Interviewer: The target is a helix-turn-helix transcriptional regulator from Pseudoxanthomonas.

Target sequence: MTIFCSPQFVRVRDIVNTPPKGDRPASRGLLSVSASHWHDGVRRGIYPKGIKLSPRVTVWRLDDVLAIADKAGAR

Starting minibinder: NKLLKKKKRKKLLARYAARAPAALKRIAGMSPEETLRMIKKLYDKDINTAEKYSDAFIVKYPNKPKLIDKLLDIFYDNGSSPDDLAEFKSILN

In silico complex, binder last:
Amino acid sequence: MTIFCSPQFVRVRDIVNTPPKGDRPASRGLLSVSASHWHDGVRRGIYPKGIKLSPRVTVWRLDDVLAIADKAGAR
Amino acid sequence: NKLLKKKKRKKLLARYAARAPAALKRIAGMSPEETLRMIKKLYDKDINTAEKYSDAFIVKYPNKPKLIDKLLDIFYDNGSSPDDLAEFKSILN
């Protein structure tokens, strides 16, 4: 049985590569970019504007992020 | 202007304290490291509660820049932009 749930949302930590910090291990996101690159792209209009769920939580549609990854991979 | 900045800071902290009185009570007996671990987990479980504990943490430690930076790392990981975080630090300093 398959249930299709669209939309799904992701946070910046799911999108970007995060270097290790203290006890936190390094992690890889959906794109091979840094958090600063992602936020700069959002500010400049290169990447989609996020949706604020709360004052400190912003999410992006998974489909929009995967579309960016597909464009980079298609070359 | 130092006086305007001081008024903004006072207003911010008063607003946070008003939003999170129960959270302030709860963290009174916790270490800052224990509190940060809880806040980080709460952003995955109950965002509204995480926001209240974050406000309480700021009210408890407004003059502890190393602790504030650790909290801001949590905000950054959850999507706060560098511009928003820099503005917040400017008001708090």

Designer: All structures and outcomes here are computed, not measured by experiment.

Interviewer: Rate glutamate in place of the binder's Asp55, with alanine in place of Ser80, for affinity.

Designer: Strongly negative, by prediction. Asp55, in helix 4, forms a salt bridge with target Arg56, and Ser80, in a loop, hydrogen-bonds to that arginine's backbone. Both bonds disappear, although glutamate keeps the charge.

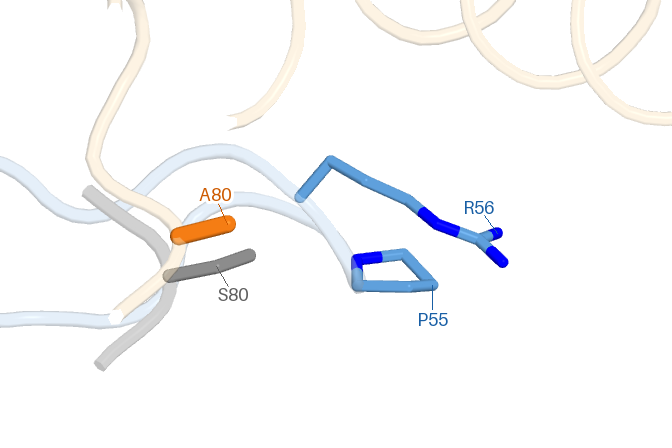
Alanine in place of Ser80 near target Pro55 and Arg56, with the old side chain gray, the new one orange and target residues blue. Dashes in these pictures mark polar contacts in a single prediction; the discussion ignores those that don't recur across predictions.

Interviewer: Could isoleucine in place of Tyr76, with leucine in place of Ser81, boost binding?

Designer: No, predicted binding falls. Tyr76, in helix 5, rests against target Ala35 and His39, which isoleucine misses. Leu81 gains contact with target His39 and Trp60, but binder Asn78 loses its backbone bond to target Thr58.

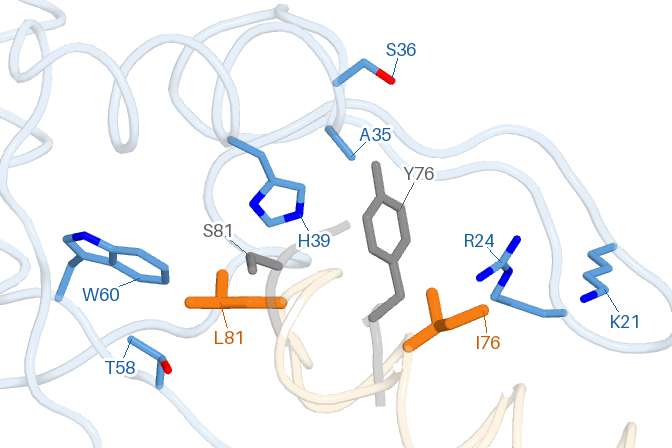
Isoleucine in place of Tyr76 and leucine in place of Ser81, with target Ala35, His39 and Trp60.

Interviewer: Consider glutamine in place of Asp55. Does it raise, lower or preserve binding?

Designer: Lowers it, in the model. Neutral glutamine gives up the salt bridge to target Arg56, and binder Tyr16 and Glu51 also lose bonds to it. Aspartate seems to help organize this cluster.

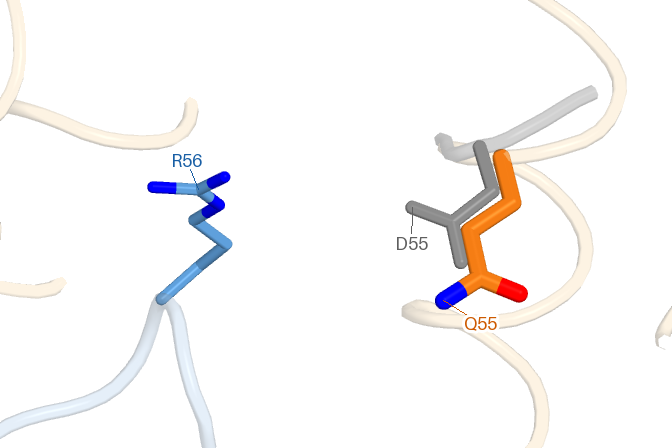
Glutamine in place of Asp55, with target Arg56.

Interviewer: Imagine the incumbent, still the starting design, with asparagine in place of Asp77 and tryptophan in place of Asp84. How would affinity compare?

Designer: Much lower, by prediction. Asp77, in helix 5, pairs with target Arg24, while Asp84, in helix 6, grazes target Lys52. Removing two acids beside basic residues may be costly, but the variant has no reliable placement to inspect.

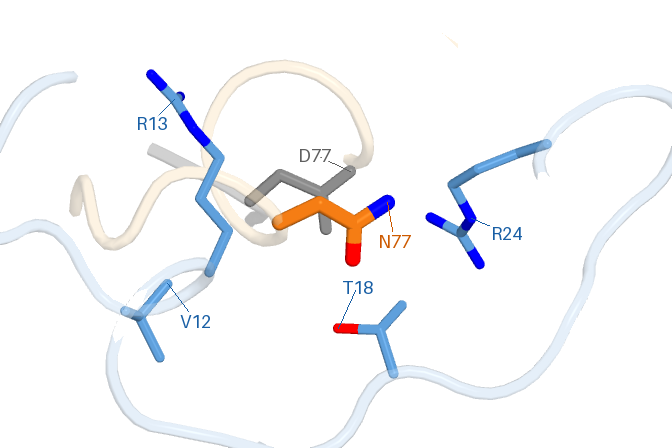
Asparagine in place of Asp77, overlaid on the earlier pose, with target Arg13 and Arg24.

Interviewer: What's alanine in place of Ser80 likely to do alone?

Designer: It is expected to diminish binding. Without the hydroxyl, its bond to the backbone of target Arg56 goes. The drop is smaller than in the first variant, suggesting Glu55 carried its own cost.

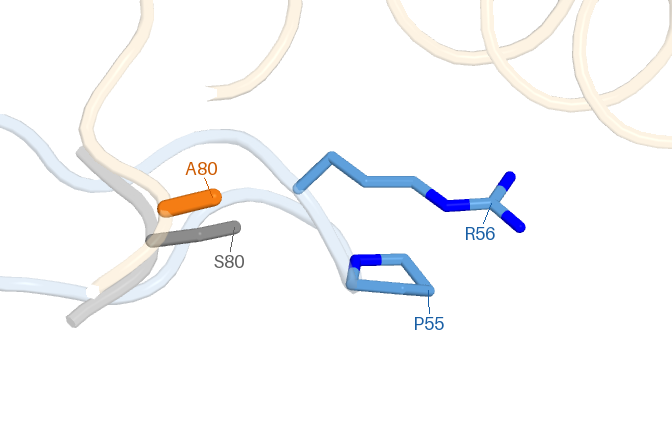
Alanine in place of Ser80, with target Pro55 and Arg56.

Interviewer: Rate phenylalanine in place of Tyr16, with leucine in place of Phe75.

Designer: Very negative, as modelled. Tyr16, in helix 1, hydrogen-bonds to target Arg56, and Phe75, in helix 5, lies against it. The mutations remove a hydroxyl and a ring together, and the variant's binding position is uncertain.

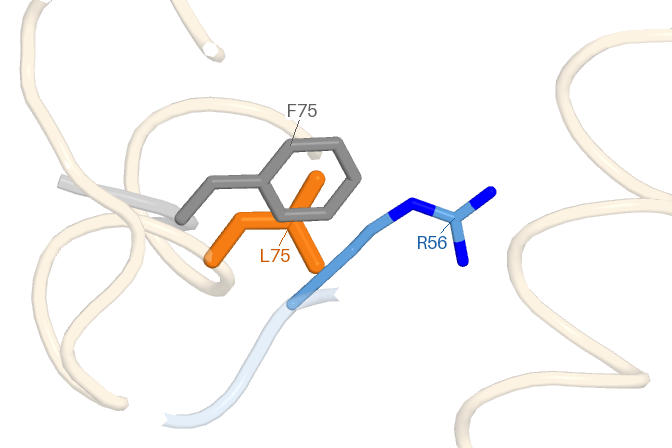
Leucine in place of Phe75, with target Arg56.

Interviewer: Could glutamate in place of Lys40, with arginine in place of Tyr76, boost binding?

Designer: Yes, it is predicted to, and this variant becomes the incumbent. The contacts don't explain it: position 40, in helix 3, makes no lasting contact either way, and Arg76 gives up tyrosine's contact with target Ala35 and His39. Glutamate may suit this arginine-rich target, but neither mutation is isolated.

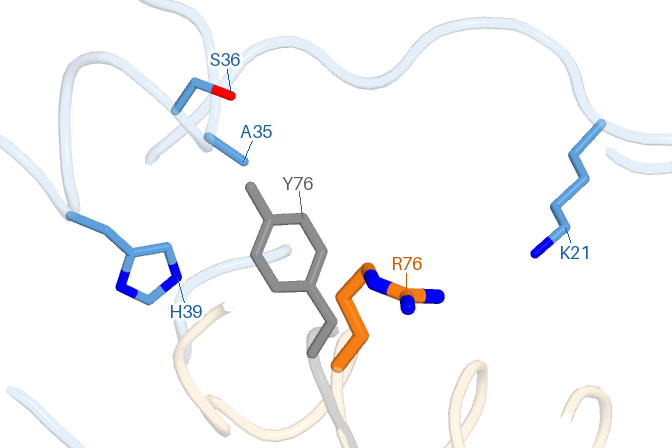
Arginine in place of Tyr76, with target Lys21, Ala35 and His39.

Interviewer: Consider tyrosines in place of both Asn78 and Gly79.

Designer: They lower predicted binding sharply. Asn78, at the end of helix 5, hydrogen-bonds to target Arg11, Arg13 and the Thr58 backbone. Now Tyr79 takes the Thr58 bond, Tyr78 moves against Arg13, and binder Tyr16 and Glu51 lose bonds to target Arg56. Two rings probably crowd this turn.

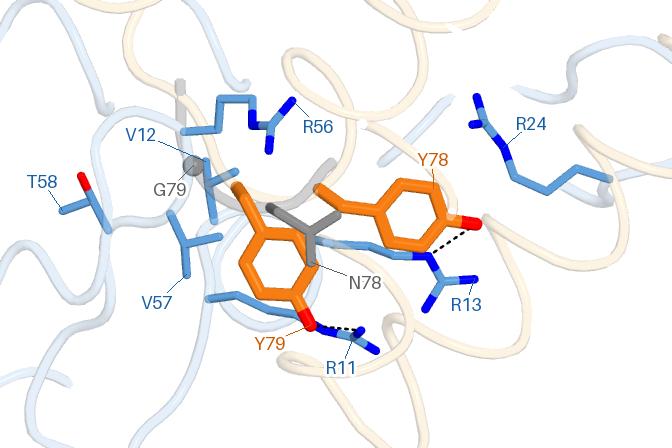
Tyrosines in place of Asn78 and Gly79, with target Arg11, Arg13, Val57 and Thr58.

Interviewer: Imagine glutamate in place of the binder's Ser54 and glutamine in place of Phe75. How would affinity compare?

Designer: Far below the incumbent's, by prediction, with no dependable pose. Ser54, in helix 4, only brushes target Arg56. Losing the Phe75 ring beside that arginine is a plausible cause, though glutamate may contribute.

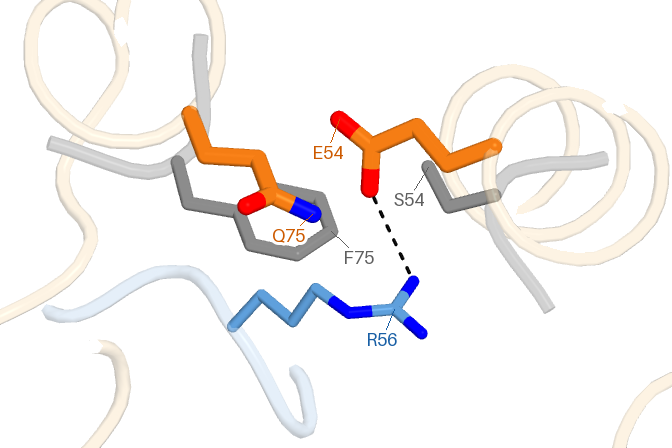
Glutamate in place of Ser54 and glutamine in place of Phe75, with target Arg56.

Interviewer: What are valine in place of Phe75 and glutamine in place of Asp77 likely to do?

Designer: They are expected to diminish binding greatly. Valine still touches target Arg56, but the salt bridge to target Arg24 becomes a neutral hydrogen bond. The backbone bond to target Thr58 also slips from binder Asn78 to Gly79.

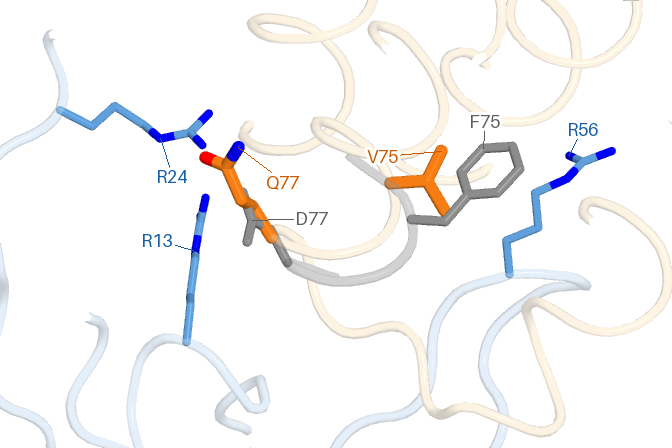
Valine in place of Phe75 and glutamine in place of Asp77, with target Arg24 and Arg56.

Interviewer: Rate isoleucine in place of Phe75, alone.

Designer: Strongly negative, as computed. Isoleucine reaches target Arg56, yet the same backbone slip occurs. Hydrophobicity alone seems insufficient: a flat aromatic ring can stack against arginine and may hold the neighboring turn in register.

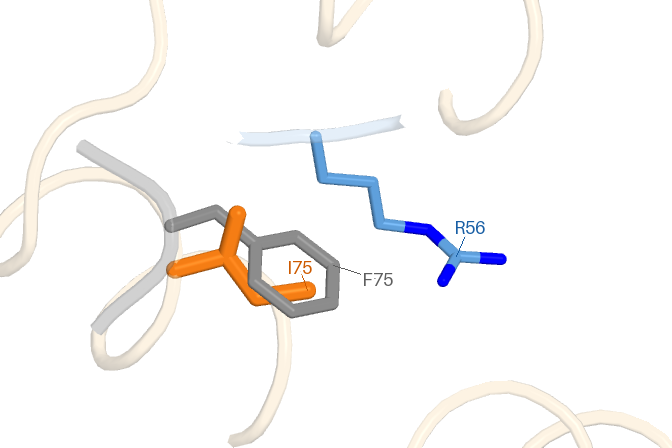
Isoleucine in place of Phe75, with target Arg56.

Interviewer: Could tryptophan in place of Ile58, with glutamate in place of Asn78, boost binding?

Designer: No, the pair is predicted to reduce binding greatly. Glu78 makes salt bridges to target Arg11 and Arg13, but the binder shifts. Position 58, in helix 4, hardly meets target Arg56 before or after. New charge pairs don't guarantee a better fit.

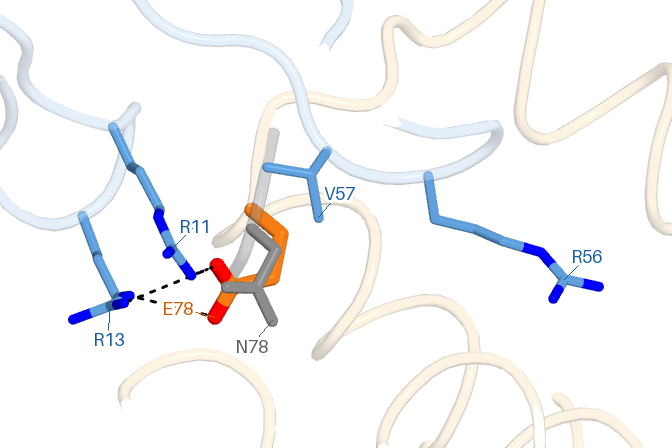
Glutamate in place of Asn78, with target Arg11 and Arg13.

Interviewer: Consider methionine in place of Ile58.

Designer: It lowers expected binding. Both side chains only skim target Arg56, so the contacts offer no explanation. Isoleucine may support the binder's own fold.

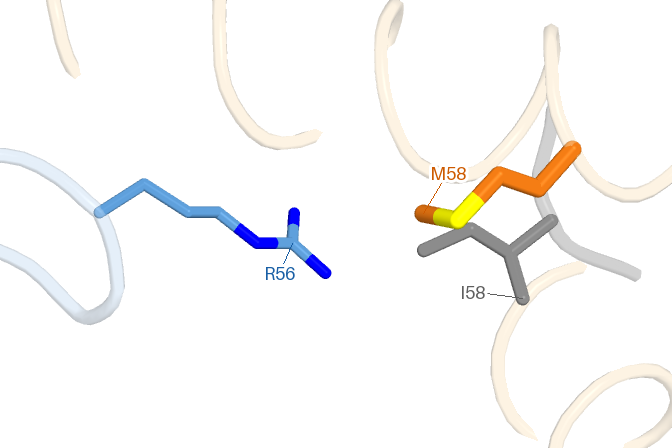
Methionine in place of Ile58, with target Arg56.

Interviewer: Imagine only methionine in place of Ile47. How would affinity compare?

Designer: Lower, in the model. Ile47, in helix 4, sits against target Val57. Methionine also reaches target Leu53 and Ser54, so the loss comes despite broader contact. Perhaps the stiffer, branched side chain fits better.

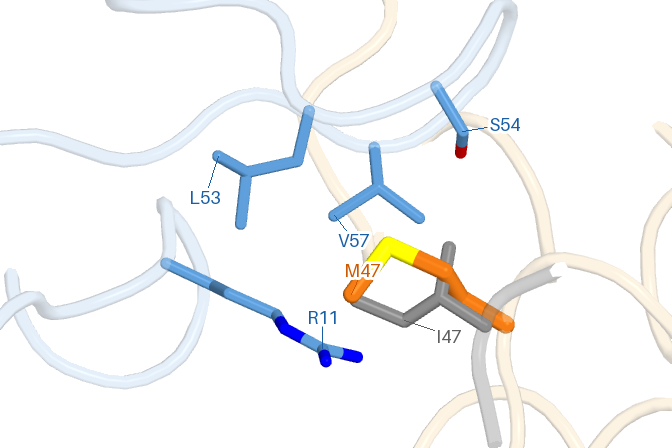
Methionine in place of Ile47, with target Leu53, Ser54 and Val57.

Interviewer: What's tryptophan in place of Asp44 likely to do?

Designer: It is predicted to enhance binding, and it is carried forward. Asp44, in helix 3, forms salt bridges with target Arg11 and Arg13. Tryptophan instead lies against Arg11, while binder Asp77 settles against Arg13. Contact between ring and arginine apparently outweighs the lost charge pairs.

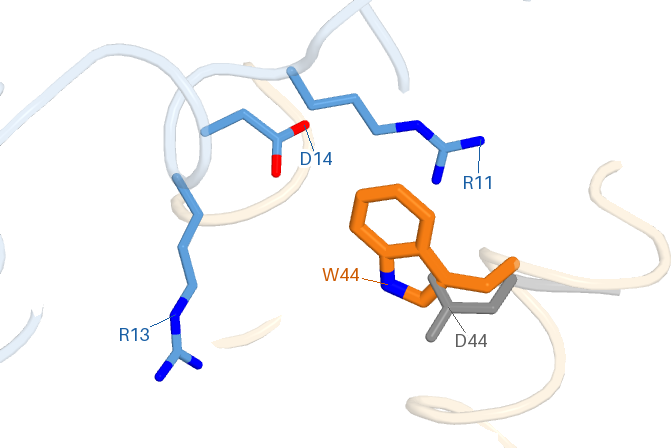
Tryptophan in place of Asp44, with target Arg11 and Arg13.

Interviewer: Rate lysine in place of Tyr16, with tyrosine in place of Ser81.

Designer: Very negative, by prediction. Lysine trades a hydrogen bond to target Arg56 for a nearby positive charge, which probably repels it. Loop position 81 touches target His39 either way, though tyrosine's bulk could also matter.

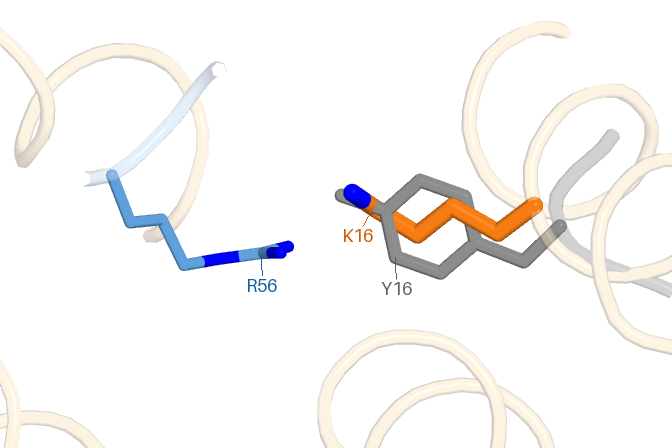
Lysine in place of Tyr16, with target Arg56.

Interviewer: Could aspartate in place of Asn78 boost binding?

Designer: No, predicted binding drops steeply, and the pose becomes uncertain. Asn78 bonds to target Arg11 and Thr58 and nestles against Val57. Aspartate is similar in size, but may tolerate that snug site poorly because it is charged and its side chain cannot donate a hydrogen bond.

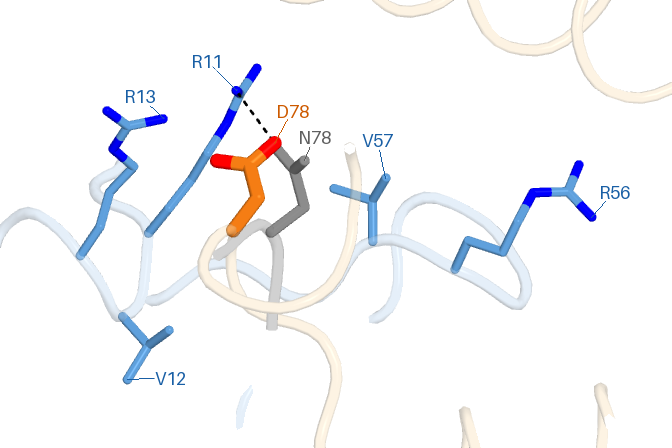
Aspartate in place of Asn78, with target Arg11 and Val57.

Interviewer: Consider glutamine in place of Ile47.

Designer: It lowers modelled binding greatly. Glutamine leaves target Val57 for Arg11, the binder shifts, and its Tyr43 and Trp44 lose their contacts with those residues. The nonpolar valine seems to need a nonpolar partner.

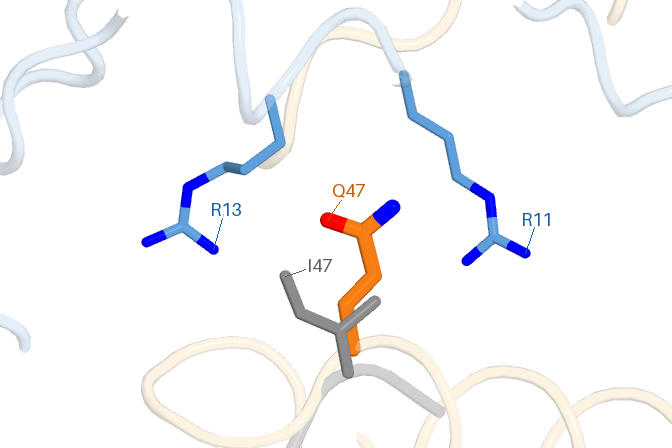
Glutamine in place of Ile47, with target Arg11 and Arg13 and the old binder overlaid on the new pose.

Interviewer: Imagine phenylalanine in place of Tyr16 and arginine in place of Ser80. How would affinity compare?

Designer: Higher, by prediction, so both are kept. Phe16 loses the hydrogen bond to target Arg56. Ser80 only grazes the target in this incumbent, whereas Arg80 lies along Arg56, despite the like charge of target Lys52 nearby. Binder Glu40 also gains a salt bridge to target Arg24. Neither mutation can take sole credit.

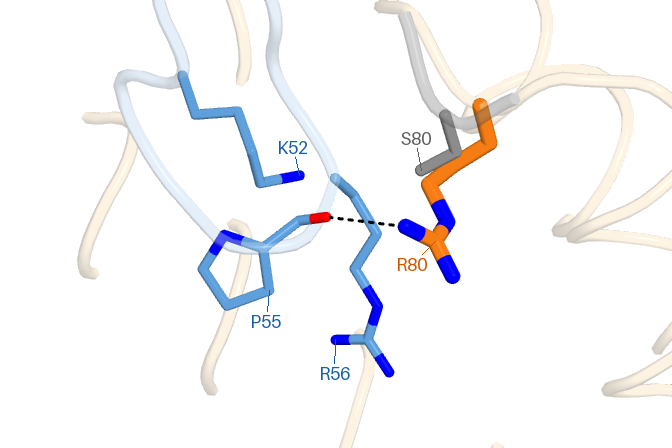
Arginine in place of Ser80, with target Lys52, Pro55 and Arg56.

Interviewer: Which design is best overall?

Designer: That one, carrying Phe16, Glu40, Trp44, Arg76 and Arg80. Its predicted binding is far better than the starting design's, with a confidently modelled interface.

Final sequence: NKLLKKKKRKKLLARFAARAPAALKRIAGMSPEETLRMIEKLYWKDINTAEKYSDAFIVKYPNKPKLIDKLLDIFRDNGRSPDDLAEFKSILN

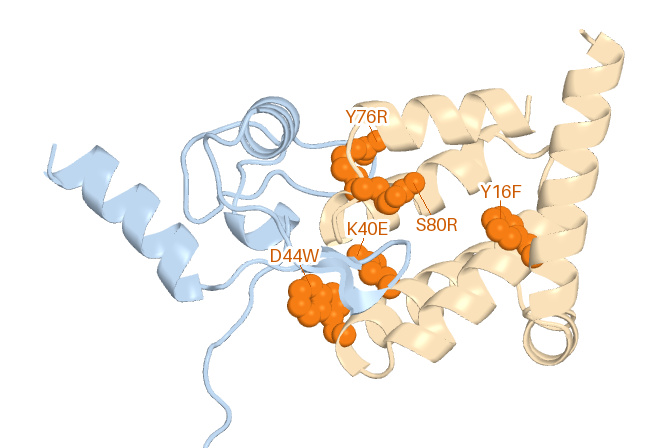
The whole final complex, with the target pale blue, the binder pale orange and side chains that differ from the start as orange spheres.

Interviewer: What does this target want from a binder?

Designer: The predictions favor surrounding target Arg56 with an aromatic ring at binder position 75 and acids at 51 and 55, specifically aspartate at 55. They favor isoleucine at 47 against target Val57, tryptophan at 44 against target Arg11, and neutral asparagine at 78, whose backbone pairs with target Thr58. Binder acids at 40, 69, 73, 77 and 83 meet target Arg13, Lys21, Arg24 and Arg43, though their individual worth is untested.

They disfavor losing the ring at 75, replacing Ile47 or Ile58, putting acids or bulk at 78, and shrinking Ser80 to alanine. Charge matching alone is a poor guide here: the favored designs also pack against the target's arginines and keep the backbone pairing in register.